The target, bacterial ribosomal RNA small subunit methyltransferase G: MGTLRDILATRHGIDITEQQERILFDDLHAIMEINKTMNLTRILSEEDGMVLHLEDSVLGLPYVNDAPAGLYGDLGTGGGFPGIPLCVLTGRETLLVDSVKKKVRALEPVAEELGVGDRLSTYGGRIEDLALERPREFSVLTARALSSLGSLLELASPLLRKGGRLVCYKAQPTEEELEIAFGIMKPLGFDLVCDDSHELSDGSTRRIFVFQKAANPRIALPRRVGMAQRNPLTPADFAQKSGQKSGQKSRKRR

The starting design, a 92-residue minibinder: MSIRASRGSPDGSTIRLTVFDGDDVVDYDFDRDGLELPAAEASAFMRLMVRRLMEIYRSPELSTPEGRAELEYLYAYLAVFWEARERALRRQ

Structure prediction before any mutation:
């Protein structure tokens, strides 16, 4: 396995400096140390951590860089991935968001040690509550392994300013997950920016979806805490009724 | 196999989808309200529509009036086919 810098450059066309590479590994090692007692994330070895967290996190760098300048949030940050690596690499003011306050607060000393403590803070709470506290303040959000695309669109919509972007890391979304997301994204205020597939150095697939906030949502958001995940919206929630019955079709061959 | 969405009837009561399968081109007209078809068939059309939607977003078509109009049809038609599939599944 080559160095992280070599992998990022040759596989993904992403350049980082030697200093940035060192900071990213310092991050991984600090999280591995805390993880011995707090179970922030699943890291079994440094080699696994490099691919599963560092390489994977940095895949989002071009997409976050392409978003408007301003506040960055990492939703469901867990062990701080991709949030901490992308804070380091982009220089953005960053908020790490997780519902487990004790776990997300444990990341603050790591940010201090990495030299980003002045611009990285944490929020221990529900995303719906954050949206009420800081509506439309974010220019870019990332989410990895948090929820379905449809639920992420709903949760992110009230946090993003117009022109802001949601960057979603997915492994293998189902056809139904895509149907839901694409069927509800427009009424939630989003257009699709891209849908890119990447192969990580271990052969696994990462798929990145980017959505741009282009309009106000057609419903009041946020909904009550938990609704986005327990009772997710579907295309049917936005269907327009125009008339009566008749489920007929016809076909013509040309 | 690929698909194109276009305007249905002027009064908005129908849906037009055109399926391209090799040399074959088949136009489908569906009633928009109360659409009835088997769940598997609804799913097949929805897969093609999602693929076409993503194709438009990845291409210069996104910047054209024609591409933007097709996106609006795709969003609307996906909702109709979602409901039709749900009705079909409930009747099983």
């Amino acid at each position: 396995m080559g160095t992280l810098r070599d992998i990022l450059a040759t596989r993904h066309g992403i350049d980082i400096t030697e200093q940035q590479e060192r900071i990213l590994f310092d991050d991984l090692h600090a999280i591995m140390e805390i993880n011995k007692t707090m179970n922030l994330t699943r890291i079994l070895s440094e080699e696994d951590g490099m691919v599963l967290h560092l390489e994977d996190s940095v895949l989002g760098l071009p997409y976050v860089n392409d978003a408007p300048a301003g506040l960055y949030g990492d939703l469901g940050t867990g062990g701080g991935f991709p949030g901490i690596p992308l804070c380091v690499l982009t220089g953005r003011e960053t908020l790490l968001v997780d519902s487990v306050k004790k776990k997300v607060r444990a990341l603050e000393p790591v940010a201090e040690e990495l030299g980003v403590g002045d611009r990285l803070s944490t929020y221990g709470g529900r995303i719906e509550d954050l949206a009420l506290e800081r509506p439309r303040e974010f220019s870019v959000l990332t989410a990895r392994a948090l929820s379905s695309l449809g639920s992420l669109l709903e949760l992110a919509s009230p946090l993003l300013r117009k022109g802001g972007r949601l960057v979603c890391y997915k492994a293998q979304p189902t056809e139904e997950e895509l149907e839901i997301a694409f069927g509800i994204m427009k009424p939630l205020g989003f257009d699709l920016v891209c849908d890119d597939s990447h192969e990580l150095s271990d052969g696994s697939t990462r798929r990145i979806f980017v959505f741009q906030k282009a309009a106000n949502p057609r419903i009041a958001l946020p909904r009550r805490v938990g609704m986005a995940q327990r009772n997710p919206l579907t295309p049917a929630d936005f269907a327009q009724k125009s008339g009566q019955k008749s489920g007929q079709k016809s076909r013509k061959r040309r | 196999m690929s698909i194109r969405a276009s305007r249905g009837s002027p009064d908005g009561s129908t849906i037009r989808l055109t399926v391209f399968d090799g040399d074959d081109v088949v136009d489908y007209d569906f009633d928009r309200d109360g659409l009835e078809l088997p769940a598997a068939e609804a799913s097949a059309f929805m897969r093609l529509m999602v693929r076409r939607l993503m194709e438009i977003y990845r291409s210069p078509e996104l910047s054209t009036p024609e591409g933007r109009a097709e996106l609006e049809y795709l969003y609307a038609y996906l909702a109709v086919f979602w409901e039709a599939r749900e009705r079909a599944l409930r009747r099983q």

The site comprised a target helix around Glu179 and Phe182, a strand carrying Asp191, Leu192 and Asp195, and a patch around Pro235. The binder's two helices lay against these, while its third strand and the following loop ran along the target's basic tail. Residues cited with numbers above 92 belong to the target, and all others to the binder. No binder was made or assayed; all structures and binding outcomes were computed.

The first candidate combined D31T, M46H, E72W and A79T. Strand residue Asp31 had hydrogen-bonded to target Gln248; on the helices, Met46 had rested against Glu179, Glu72 had grazed Lys186, and Ala79 had met Pro235 and Ala239. When binding was modelled, the set hurt it greatly. No reliable placement emerged, so crowding by the branched threonine at position 79 was only one possible cause.

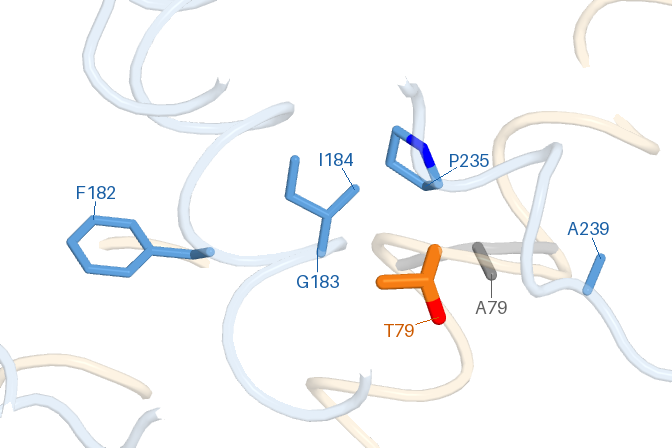
A79T overlaid on the earlier pose near target Pro235 and Ala239, with the old side chain gray, the new one orange and target residues blue. The close-ups each come from a single predicted structure, whose polar contacts are dashed; the discussion ignores those that don't recur across predictions.

The next candidate carried D24P, L35N, E41K and R85G. Asp24, Glu41 and Arg85 had formed salt bridges with target Arg253, Lys249 and Glu179, respectively, and loop residue Leu35 had brushed Gly247. In prediction, it fell far short of the working design. Its position was unresolved, but removing or reversing complementary charges plausibly contributed, as could proline in a strand.

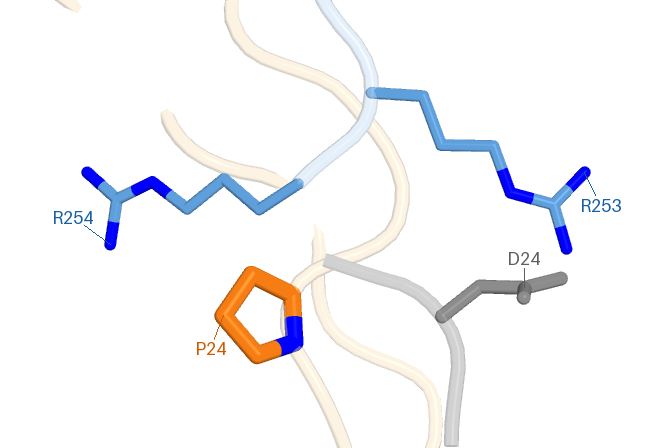
D24P overlaid on the earlier pose beside target Arg253 and Arg254.

D24N, D33Q, G34Q and E83T followed. Asp24 had paired with target Arg253, loop residues Asp33 and Gly34 had hydrogen-bonded to Ser242 and Gly247, respectively, and Glu83 on the second helix had touched Ala236. Against the working design, this candidate ranked far lower for predicted binding. It could not be placed with confidence; the loop may have depended on a short aspartate and a flexible glycine.

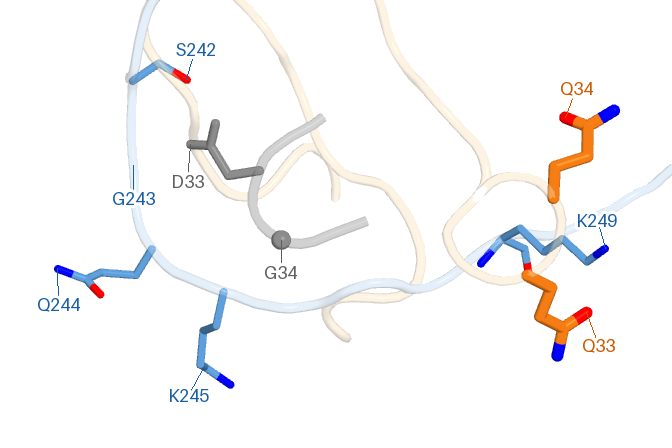
D33Q and G34Q overlaid on the earlier pose near target Ser242 and Gly243.

D29Y was paired with Y57R. The Asp29 backbone had bonded to that of target Ser250, while Tyr57 on the first helix had lain against Met185, Asp191 and Leu192 and hydrogen-bonded to Asp191. Modelled with the target, the candidate seemed a much weaker binder. Its geometry was uncertain, although arginine might have replaced the aromatic packing poorly despite the nearby acid.

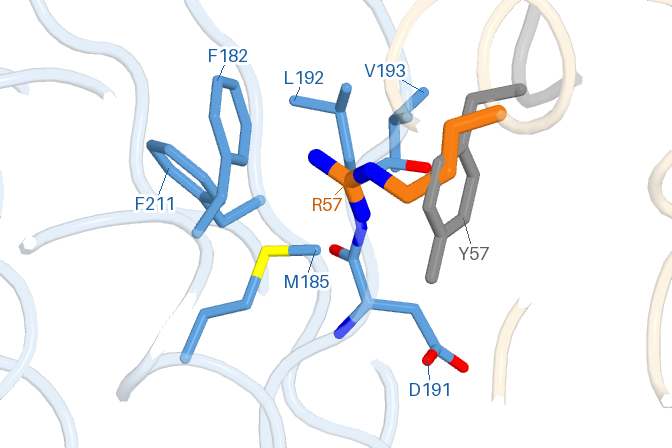
Y57R overlaid on the earlier pose among target Met185, Asp191 and Leu192.

F30Y and E83Y altered a strand residue that had leaned on target Lys249 and the helical neighbour of Ala236. With these substitutions, the predicted interaction was undermined. No dependable contacts were available to show which tyrosine was responsible.

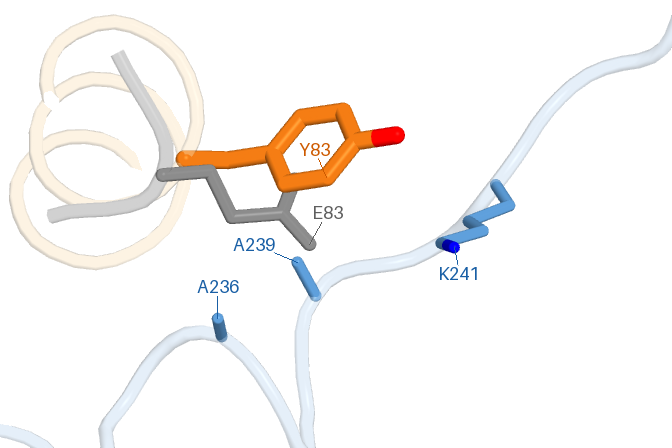
E83Y with target Ala236, Ala239 and Lys241.

D33T and R85K replaced the hydrogen-bonding partner of target Ser242 and the salt-bridge partner of Glu179. The computed result was impaired binding, without a settled arrangement. Lysine kept the charge and threonine could still hydrogen-bond, so side-chain geometry or the lost aspartate charge may have mattered.

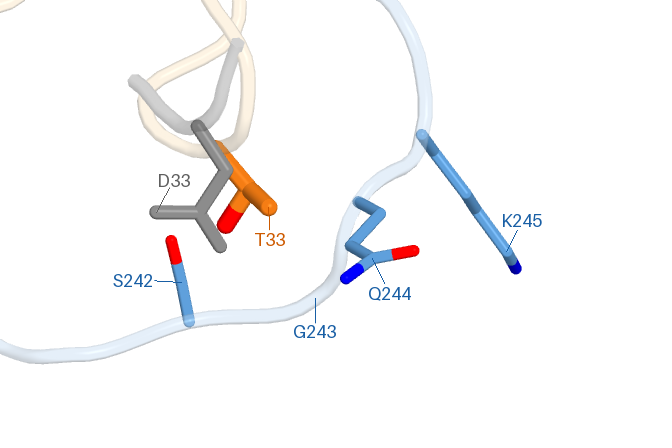
D33T with target Ser242, Gly243 and Lys245.

Next came D27E and W82F. Asp27 had bonded to the backbone of target Lys252 and paired with Arg254; Trp82 on the second helix had spanned Glu176, Ile180, Thr234 and Pro235. On evaluation, the pair hurt predicted binding. The complex was poorly defined, but the smaller ring might have failed to reach both target segments.

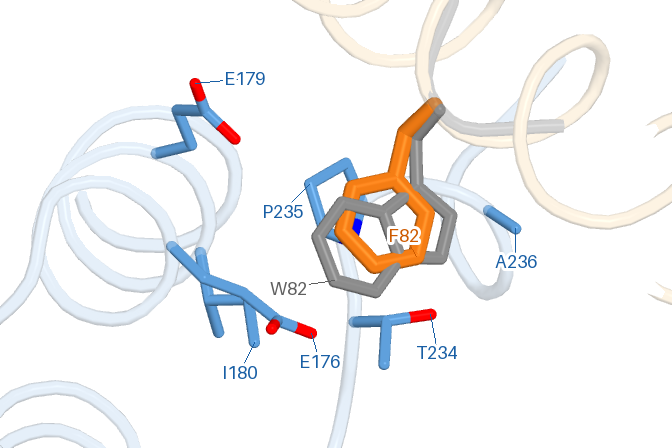
W82F with target Glu176, Ile180, Thr234 and Pro235.

G34L and Y57W changed the glycine bonded to target Gly247 and the tyrosine bonded to Asp191. This candidate was predicted to underperform the working design by a wide margin. No trustworthy pose resulted. Leucine may have restricted the loop, and tryptophan added bulk without the tyrosine hydroxyl.

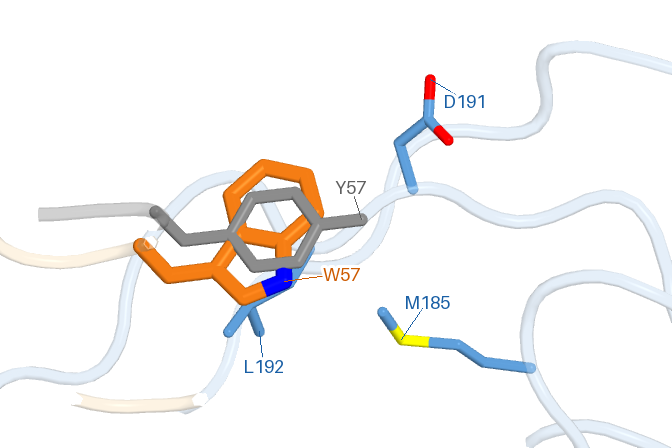
Y57W with target Met185, Asp191 and Leu192.

M54V and E72D were then applied to the still unchanged starting sequence. Met54 on the first helix had contacted target Phe182, and Glu72 had only skimmed Lys186. The candidate ranked higher for predicted binding and became the working design. Val54 touched both Phe182 and Leu192, whereas Asp72 held no persistent contact. Broader hydrophobic packing was a possible explanation, although neither substitution was examined alone.

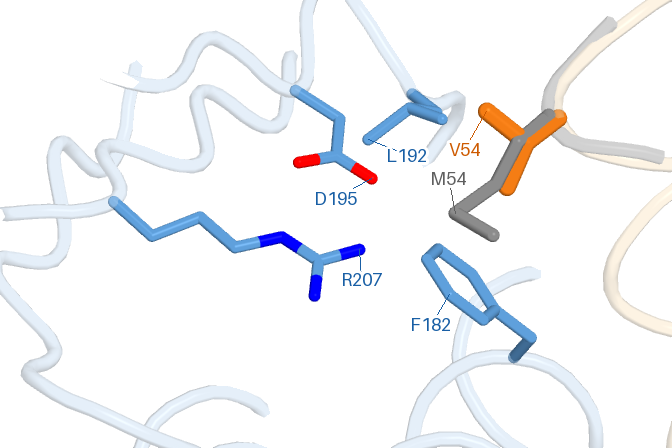
M54V with target Phe182 and Leu192.

On that background, M46I, R68Q and E83L accompanied the reversion V54M. Met46 had contacted target Glu179, Val54 had met Phe182 and Leu192, Glu83 had touched Ala236, and Arg68 had lacked a steady partner. In the modelled complex, this candidate appeared a much stronger binder, and it became the working design, retaining Asp72.

Met54 now reached both Phe182 and Leu192, Leu83 rested on Ala236, and Ile46 and Gln68 only grazed Glu179 and Lys186, respectively. Tyr75 exchanged its Met185 contact for Pro187 and a hydrogen bond to the Phe182 backbone, and Asp33 gained one to the Ser242 backbone. Arg47 lost its packing against Glu175, and Arg58 its bond to the Asp195 backbone. Leucine probably suited the nonpolar Ala236 better than glutamate had, but the gain could not be assigned to one substitution.

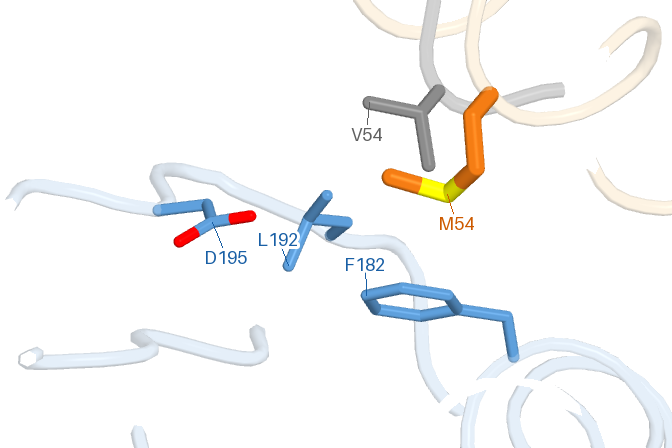
V54M with target Phe182, Leu192 and Asp195.

Another candidate carried L37V, V50A, W82Q and R87K. Val50 on the first helix had covered target Glu179 and Phe182, and Trp82 had linked Glu179 and Ile180 with the Pro235 patch; Leu37 and Arg87 had no lasting contacts. The set severely undermined the predicted interaction. No clear binding mode remained, plausibly because both helices lost hydrophobic surface.

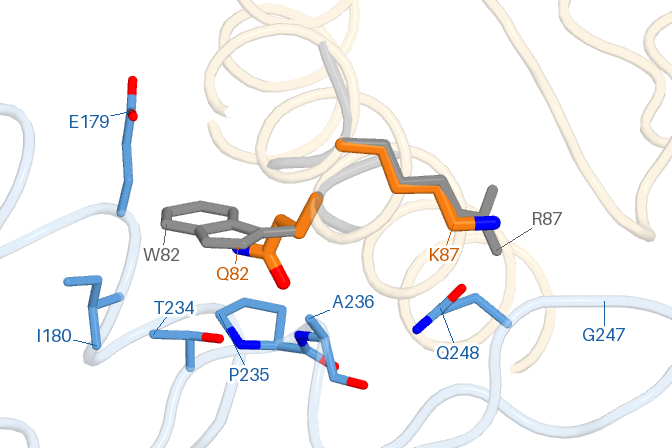
W82Q and R87K overlaid on the earlier pose near target Ile180, Pro235 and Gln248.

G12Y, M54Q, Y75L and R87Q were introduced together. Loop residue Gly12 had brushed target Ser242, Met54 had covered Phe182 and Leu192, and Arg87 had been unengaged. Tyr75 on the second helix had bonded to Phe182 and lain along Gly183, Lys186 and Pro187. Modelling indicated greatly impaired binding and no reliable orientation. Leucine could not supply the hydroxyl bond, and polar glutamine may have suited the hydrophobic patch poorly.

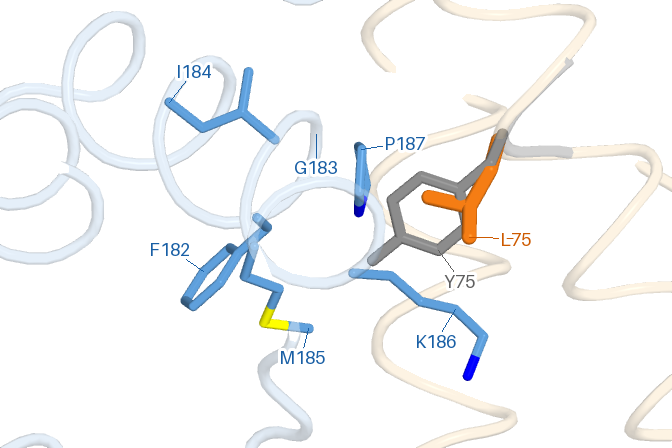
Y75L overlaid on the earlier pose near target Phe182, Lys186 and Pro187.

D33H, Y57K, W82M and R87S replaced the partners of target Ser242, Asp191 and Pro235, along with the unengaged Arg87. Evaluated together, they hurt predicted binding greatly. New contacts could not be assigned, although removing two broadly packed aromatic rings was a likely contributor.

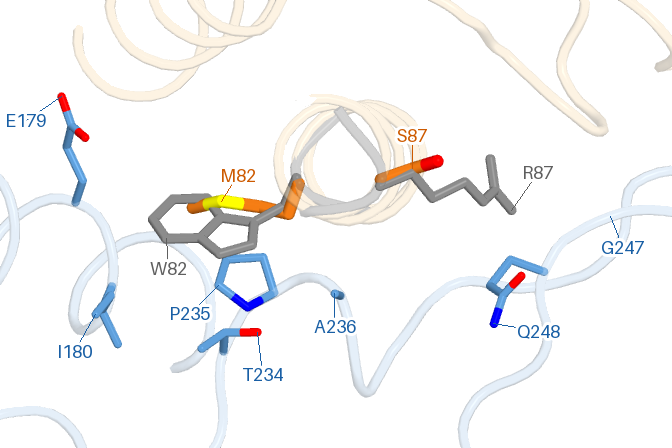
W82M and R87S overlaid on the earlier pose near target Ile180, Pro235 and Gln248.

R32T, M54I, Y57N and R87L came next. Loop residue Arg32 had touched target Ser242, Met54 and Tyr57 had shared Leu192 alongside their other contacts, and Arg87 had no stable partner. This candidate underperformed the working design in prediction. Ile54 retained only Phe182, Asn57 touched Leu192 and bonded to its backbone but missed Met185 and Asp191, and neither Thr32 nor Leu87 engaged steadily. The Arg58 salt bridge to Asp195, the Leu83 contact with Ala236 and the Asp33 bond to the Ser242 backbone also disappeared. Reduced coverage by shorter side chains may have loosened the interface.

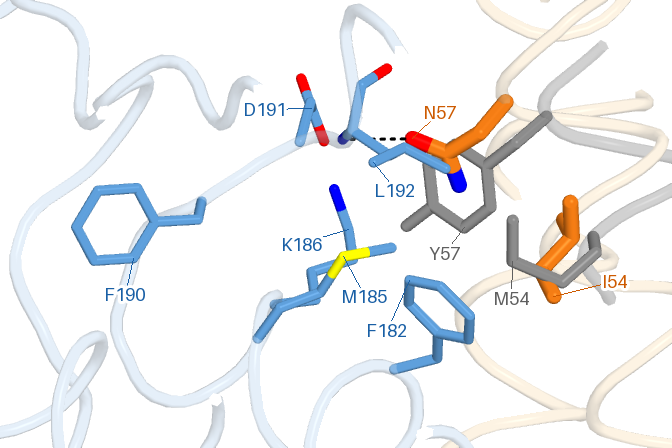
Y57N and M54I with target Phe182, Met185, Asp191 and Leu192.

D33Q, I46N, D72E and L83V were also combined. Asp33 had hydrogen-bonded to target Ser242, Ile46 and Asp72 had skimmed Glu179 and Lys186, respectively, and Leu83 had rested on Ala236. Compared with the working design, the candidate ranked far lower for predicted binding. Gln33 touched Ser242 without hydrogen bonds, Asn46 and Glu72 had no steady partners, and Val83 still met Ala236. Arg47 gained contact with Glu179, and Arg85 a salt bridge with Glu176. The lost loop bonds and reduced nonpolar surface may have outweighed these additions.

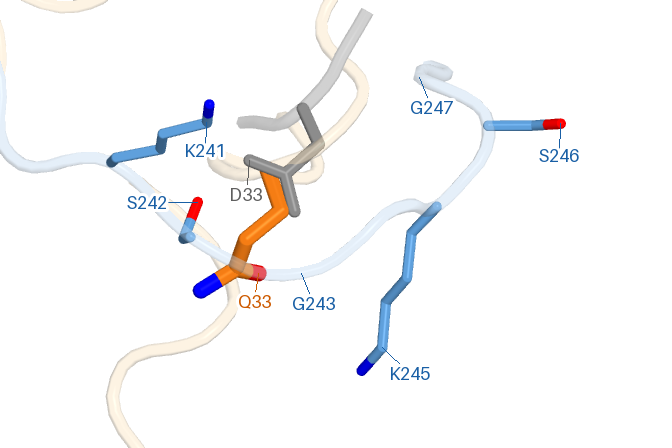
D33Q with target Lys241, Ser242 and Gly243.

The best design overall carried M46I, R68Q, E72D and E83L and ranked far above the start for predicted binding: MSIRASRGSPDGSTIRLTVFDGDDVVDYDFDRDGLELPAAEASAFIRLMVRRLMEIYRSPELSTPEGQAELDYLYAYLAVFWLARERALRRQ

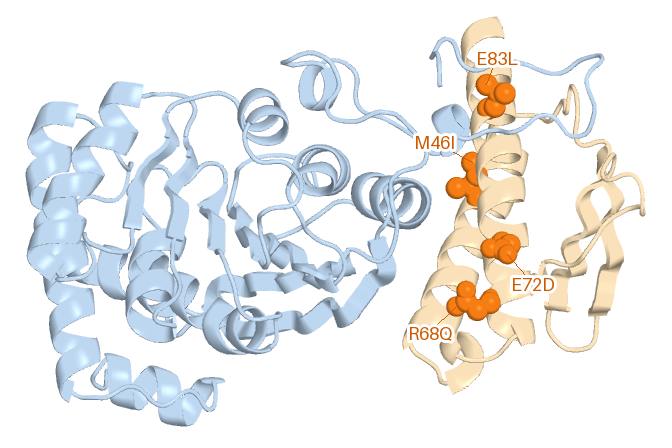
The whole final complex, with the target pale blue, the binder pale orange and side chains differing from the start as orange spheres.

Its confidently modelled interface rested on the two helices and the loop at positions 32 and 33; the initial strand contacts with the target's tail were absent. On the first helix, the predictions favored nonpolar residues at 50 and 54 against target Phe182, with valine and methionine at 54 each appearing in an improved candidate and reaching Leu192. They also favored tyrosine at 57 beside Asp191, while Arg47 and Arg58 complemented Glu175 and Asp195. On the second helix, the preferred arrangement placed Tyr75 at the Phe182 backbone, Trp82 between Ile180 and Pro235, and nonpolar Leu78, Ala79 and Leu83 against Pro235, Ala239 and Ala236. Asp33 and Glu86 added hydrogen bonds to Ser242 and Thr234.

The predictions disfavored every candidate that replaced Asp33, Tyr57, Tyr75 or Trp82, even with a related side chain, as well as those with alanine at 50 or glutamine at 54. Because substitutions always came in groups, these preferences remained inferences about individual positions.